# Substitutions in an antibody Fv against a DUF3284 domain-containing protein

The starting design is an antibody Fv modelled across helices, strands and loops of its target, a DUF3284 domain-containing protein.

Target sequence: MNTFKTEVLLKYSAKDIFNIFTKSARLNFPNFNEKKAVGTFVQQKNNKRFKVEITNFEKNRVYEIKTSNKRESTITRYELVHIDLENTKLIFIESESKRNIFGKINSALVRVLFGKRQPEEFNKFIKKLEMELENNSVNL

Starting Fv: VH: QVQLVQSGAEVKKPGASVKVSCKASGYTFTDYYIQWVRQAPGQGLEWMGEIGPSAGYTEYTENFKDRVTMTRDTSTSTVYMELSSLRSEDTAVYYCARSPLFLLPNNRFDVWGQGTLVTVSS VL: DIQMTQSPSSLSASVGDRVTITCGASENLFIKLNWYQQKPGKAPKLLIYGADSLEDGVPSRFSGSGSGTDFTLTISSLQPEDFATYYCQNGRRSSITFGQGTKVEIK

Predicted starting complex, target first:
């Protein structure tokens, strides 16, 4: 399993950041219910193996999505660490795993990689997030 | 009904600029990004860039960043793509398409405009 | 940018035939690959997302498979309305790229 982990300080409250995650969940999961978010999924009618599922949803703290089929899964996790009313540490974790020929996770293929990736995609994500947060404060 | 309606066809001379509009309806405009994709006659699809919803985030490909400007007007739910310094090879159909906001597991374009033919001829 | 390579560039087939189109990516996409259908004079239409998920309203004769760098679109029994060009698209990275297209012609 390959894991990418990085973190950034955001000059916004955990509540404001998590509201963006909740909006995203509402758009991605038609039957999303914030009070019963864990286990919410989207699955294709004709292919029971493909699934996108919320696997963790702790208000103002954790948002986690698993995308999987019979052979592979990716977990994307956002953790928010409260610092003060205007500052939050965002921890981003992305993990990939593959099943072997017999459908079992092959632990010999599991590998953890910390902070080695050049995160151009992550920087774009953070820029988009910050712009949305700033725009929400102006439009309220 | 979710839809994107684009402005009509244009004929331009080399060196001119063109501004194509894309009006969104049937959904919350600020919940989705707008992507721009062009297709030259007989050719495939070429992504040009994107514009974010309410905040105006833009990203342009290297091939277009010096000549393209994307803007939006949230009050009319409309996005504009302006391409300057037109050349004959810019003759193409220009499509807008929506994609969901960031935090998506997959960057897919689920609704497309009808396309706008821009012809550049001397 | 991720290079997307489709094969074949064109094919001819009869109604009822099984048609298979492949798409190779220069980087690992996991399962984040999308397929579009484009009929002459029309905008592209999303068929398949996430390698193997059918968009709502797409007939069940369309299916997708693959992960990583190798992906396949299959039409199990070709119909006259399936005459079109098909494109794969990198769905993993924000820098969007498309395959060059596969034109399917009815014999």
């Amino acid at each position: 399993m390959n894991t990418f982990k990085t973190e950034v300080l955001l000059k916004y409250s955990a509540k404001d950041i998590f509201n963006i995650f909740t909006k995203s969940a509402r758009l991605n999961f038609p039957n999303f219910n914030e009070k019963k978010a864990v286990g919410t999924f989207v699955q294709q009618k004709n292919n029971k193996r493909f699934k996108v599922e919320i696997t963790n949803f702790e208000k103002n703290r954790v948002y986690e999505i698993k995308t999987s089929n019979k052979r592979e899964s990716t977990i994307t996790r956002y953790e928010l660490v409260h610092i003060d009313l205007e500052n939050t540490k965002l921890i981003f974790i992305e993990s990939e795993s593959k099943r072997n020929i017999f459908g079992k996770i092959n632990s010999a293929l599991v590998r953890v990689l910390f902070g080695k990736r050049q995160p151009e995609e992550f920087n774009k994500f953070i820029k988009k997030l910050e712009m949305e947060l700033e725009n929400n404060s102006v439009n309220l | 009904q979710v839809q994107l309606v684009q402005s009509g066809a244009e004929v331009k001379k080399p060196g001119a600029s063109v501004k194509v509009s894309c009006k969104a309806s049937g959904y919350t405009f600020t919940d989705y990004y707008i992507q721009w994709v062009r297709q030259a006659p007989g050719q495939g699809l070429e992504w040009m860039g994107e514009i974010g919803p309410s905040a105006g985030y833009t990203e342009y490909t290297e091939n277009f960043k010096d000549r393209v400007t994307m803007t939006r007007d949230t009050s009319t739910s409309t996005v504009y793509m302006e391409l300057s310094s037109l050349r004959s090879e810019d003759t193409a159909v220009y499509y807008c398409a929506r994609s969901p906001l960031f935090l998506l597991p997959n960057n897919r374009f689920d609704v497309w405009g009808q396309g706008t033919l821009v012809t550049v001829s001397s | 940018d991720i290079q997307m390579t489709q094969s074949p560039s064109s094919l001819s087939a009869s109604v009822g035939d099984r048609v298979t189109i492949t798409c190779g990516a220069s980087e690992n996409l996991f399962i984040k690959l999308n397929w579009y259908q484009q009929k002459p004079g029309k905008a592209p239409k999303l068929l398949i997302y996430g390698a193997d998920s059918l968009e709502d309203g797409v007939p069940s004769r369309f299916s997708g498979s693959g992960s990583g760098t190798d992906f396949t679109l299959t039409i199990s029994s070709l119909q006259p309305e399936d005459f079109a060009t098909y494109y794969c698209q990198n769905g993993r990275r924000s820098s969007i790229t498309f395959g060059q297209g596969t034109k399917v012609e009815i014999k």

All structures and binding effects here are computed, not measured. Binder residues carry H: (heavy) or L: (light) and are numbered sequentially along each chain; target residues have no prefix.

H:F102 and H:L103 of CDR-H3 sit on a largely hydrophobic patch including I20, F21, Y78, F125 and L129. CDR-H2 glutamates pair with K124 and K128, CDR-L3 meets E121, and CDR-L1 rests against F50, T67 and T74. Each mutant is built on the current lead and replaces it only if predicted to bind better.

## H:F102V/H:L103R

H:F102 contacts F125, K128 and L129, while H:L103 contacts I20, F21, S24, Y78 and F125. With valine and arginine in their places, predicted binding worsens. The valine only grazes S24 and N28, and the arginine has no stable partner. Vacating the hydrophobic patch probably explains the loss, though the two effects cannot be separated.

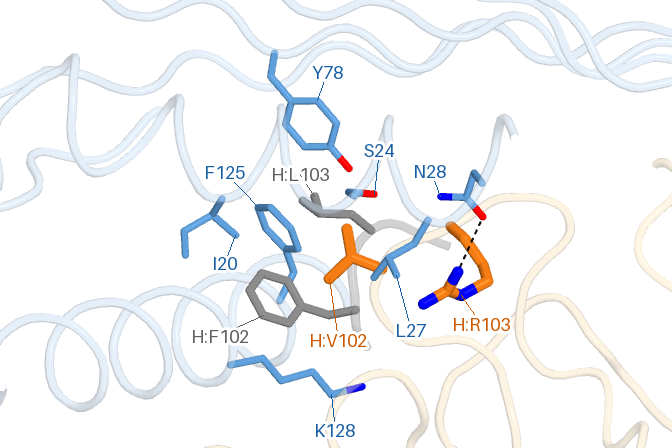
H:F102V/H:L103R, with old side chains gray, new ones orange, and target residues including I20, Y78 and F125 blue. The close-ups each come from a single predicted structure, whose polar contacts are dashed; the description keeps to bonds found in a majority of the models.

## L:S94D

L:S94 hydrogen-bonds to E121 and K124. Compared with the current lead, the aspartate mutant is predicted to bind worse. It gains a salt bridge to R117 but sits close to E121, where like-charge repulsion may outweigh that gain.

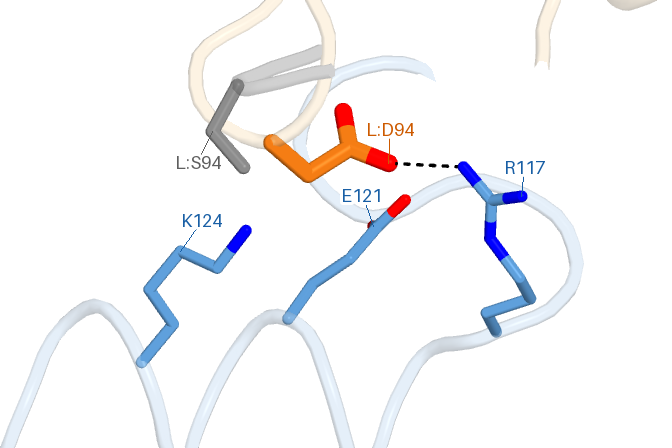
L:S94D with target R117, E121 and K124.

## L:R93L

L:R93 lies against E121. The computed effect of leucine is favorable, and this mutant becomes the current lead. Leucine still touches E121, but the pose shifts: H:S54 reaches N135, H:L101 reaches K23 and H:L104 reaches I65, while H:A55 leaves M131. The benefit may come from this resettling, since the local contact does not explain it.

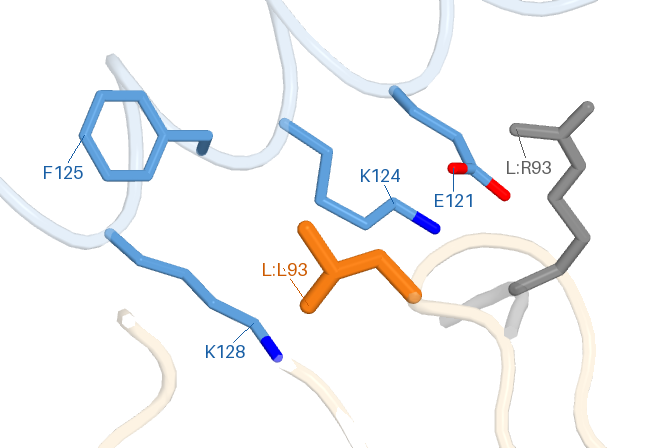
L:R93L with target E121, K124 and F125, the old binder overlaid on the new pose.

## H:Y33V

H:Y33, in CDR-H1, rests against K128. The predicted verdict on valine is weaker binding. It makes no lasting target contact, probably being too short to reach the lysine.

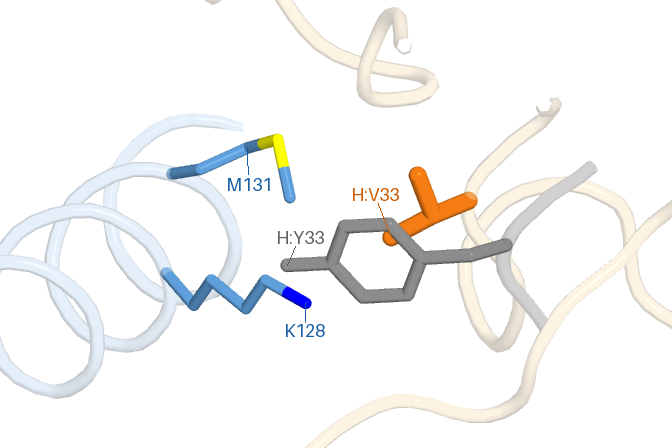
H:Y33V with target K128 and M131.

## L:L93G

Glycine removes the L:L93 side chain lying against E121. Set against the current lead, this mutant has poorer modelled binding. Glycine scarcely meets E121, and H:L104 loses I65. Leucine's bulk may help hold the shifted pose.

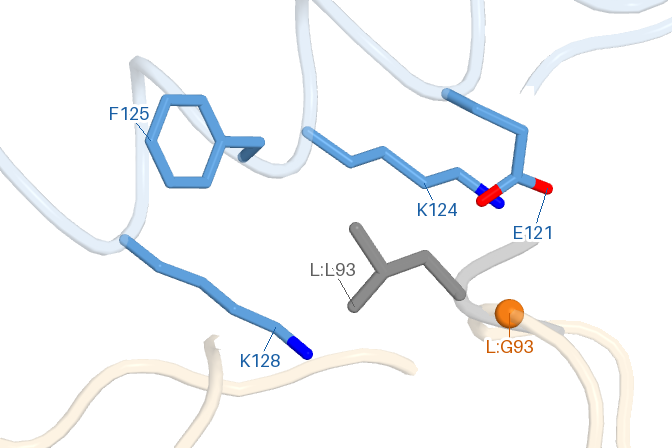
L:L93G with target E121, K124 and F125.

## L:Y49V/L:L93V

Framework residue L:Y49 now only brushes V42, while L:L93 contacts E121. The expected effect of two valines is unfavorable. L:V49 has no stable contact, and L:V93 merely skims E121 and K128. Heavy-chain contacts change much as with glycine, suggesting a cost of shortening L:L93, although L:Y49V may contribute.

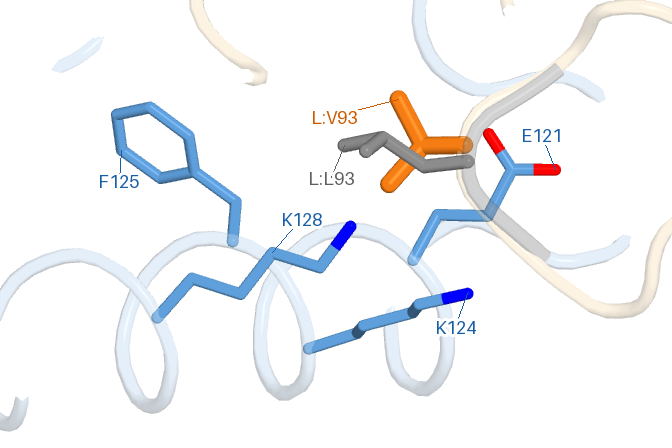
L:L93V with target E121, K124 and K128.

## H:E59Q/L:I31S

H:E59 forms a salt bridge with K124, and L:I31 touches F50 and T67. Predicted binding declines with this pair. The pose shifts, glutamine holds K124 by a hydrogen bond, and serine only grazes N69 and E72. Losing the charge pair, the nonpolar packing or both could be responsible.

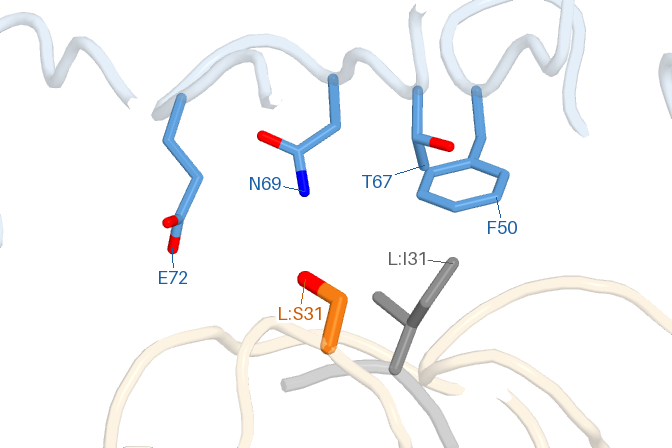
L:I31S with target F50, T67, N69 and E72.

## H:A55S/H:P100I

In the current lead, H:A55 has no stable contact and H:P100 just brushes N28. The double mutant is predicted to bind better, and both substitutions are carried forward. Serine settles against M131 and E132, isoleucine lightly touches L27 and N28, and L:S94 regains a backbone hydrogen bond to E121. The serine contacts may help, as may releasing proline's constraint on CDR-H3, but neither substitution is tested alone.

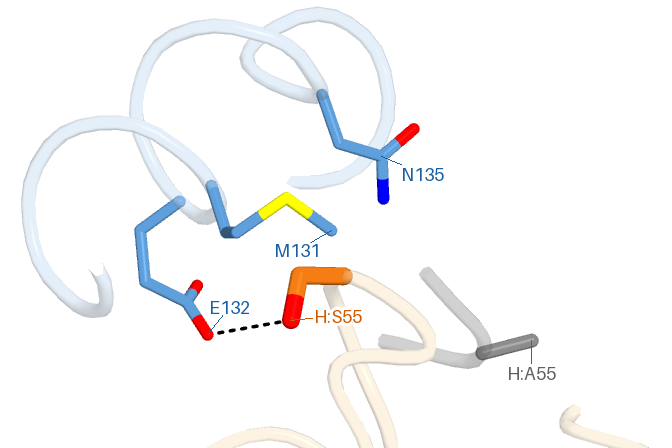
H:A55S with target M131, E132 and N135, the old binder overlaid on the new pose.

## H:L104R/L:F30I

H:L104 contacts N28, and L:F30 spans F50, T67 and T74. The modelled effect on binding is unfavorable. Arginine only skims V52 and I65, isoleucine keeps just T74, and L:K32 loses its salt bridge to E121. Reduced packing at either substituted site is a plausible cause.

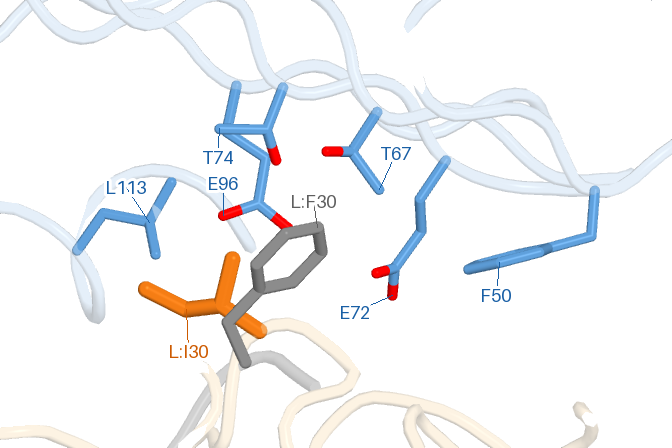
L:F30I with target F50, T67 and T74.

## H:E50T/H:I100L

H:E50 forms a salt bridge with K128, whereas H:I100 has only glancing contact with L27 and N28. The computed verdict is far weaker binding. Threonine loses K128, leucine still brushes N28, and CDR-L3 loses backbone hydrogen bonds to E121. The broken salt bridge seems the likelier cause, though it is not isolated.

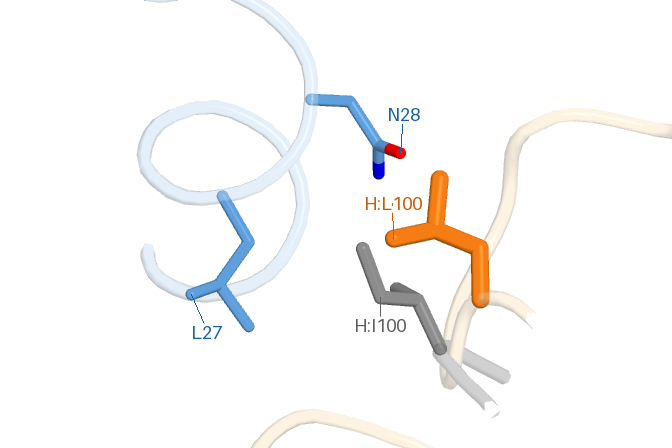
H:I100L with target L27 and N28.

## L:I31F

L:I31 sits against F50 and T67. Relative to the current lead, the phenylalanine mutant is expected to bind worse. Its ring lies instead on N69, E72 and S73, and L:F30 loses F50, T67 and T74. The larger side chain apparently unseats its neighbour.

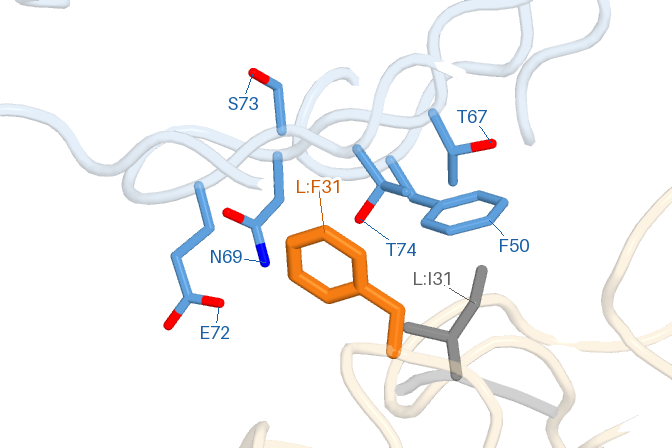
L:I31F with target F50, T67, N69, E72 and S73.

## L:F30V

The L:F30 ring covers F50, T67 and T74. Valine's predicted effect is unfavorable. It barely reaches T74 and E96, suggesting, in line with the earlier isoleucine mutant, that smaller branched side chains cannot span this surface.

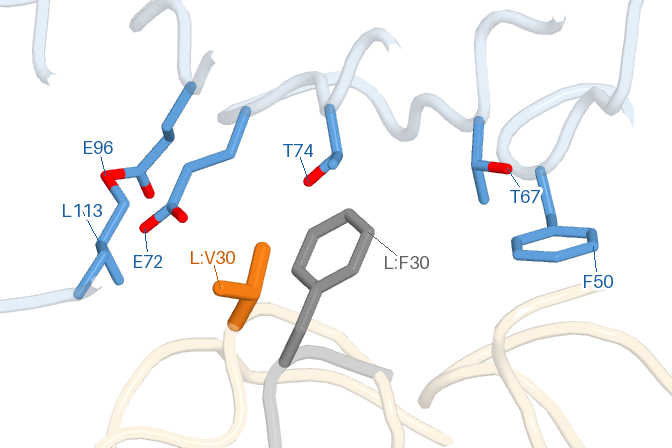
L:F30V with target F50, T67, T74 and E96.

## L:R92Y

L:R92 contacts E121 in the current lead. With tyrosine, modelled binding worsens. The ring touches R117 and E121, but the salt bridge from L:K32 to E121 disappears, as does L:E27 packing against R117. Disturbing these neighbours and removing positive charge beside E121 may both matter.

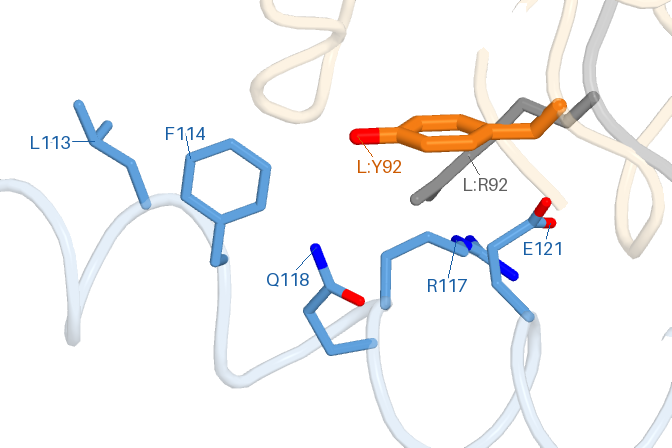
L:R92Y with target F114, R117 and E121.

## H:D31Q

H:D31, in CDR-H1, forms a salt bridge with K23 and touches L27. The glutamine mutant is predicted to bind far worse than the current lead. It keeps L27 but loses K23, while H:F102 loses a backbone hydrogen bond to S24 and L:F30 leaves F50 and T67. The charge pair may therefore steady the wider interface.

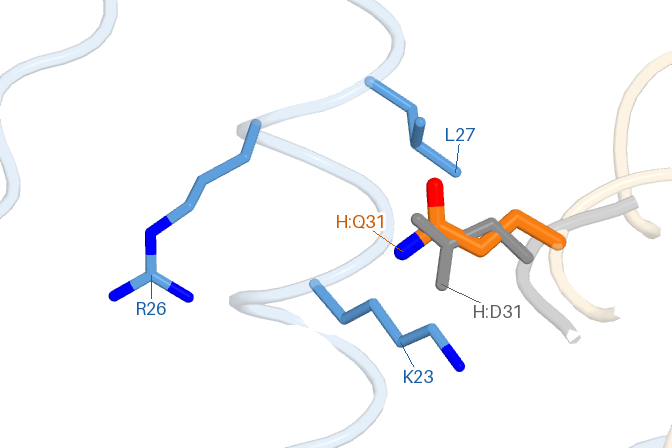
H:D31Q with target K23, R26 and L27.

## The final design and the target's preferences

The best design carries L:R93L and H:A55S/H:P100I. It is predicted to bind better than the start, with moderate confidence in the modelled interface.

Final Fv: VH: QVQLVQSGAEVKKPGASVKVSCKASGYTFTDYYIQWVRQAPGQGLEWMGEIGPSSGYTEYTENFKDRVTMTRDTSTSTVYMELSSLRSEDTAVYYCARSILFLLPNNRFDVWGQGTLVTVSS VL: DIQMTQSPSSLSASVGDRVTITCGASENLFIKLNWYQQKPGKAPKLLIYGADSLEDGVPSRFSGSGSGTDFTLTISSLQPEDFATYYCQNGRLSSITFGQGTKVEIK

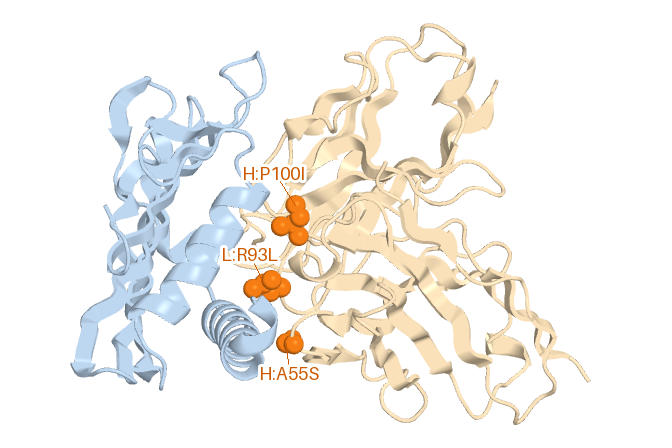
The final complex, with the target pale blue, the binder pale orange and side chains that differ from the start as orange spheres.

The predictions favor large hydrophobic residues at H:F102 and H:L103 over the F125 patch, and aromatic L:F30 beside aliphatic L:I31 against F50 and T67. They favor acidic residues facing target lysines: most clearly H:D31 with K23 and, from double mutants only, H:E50 with K128 and H:E59 with K124. They also favor the H:Y33 ring against K128, the H:S55/H:I100 pair, and L:R92, L:L93 and L:S94 around E121.

The substitutions to avoid, by these predictions, are those that neutralize the acidic anchors, shrink the packing residues, put charge into the hydrophobic tip of CDR-H3, introduce rings at L:I31 or L:R92, or place an acid beside E121.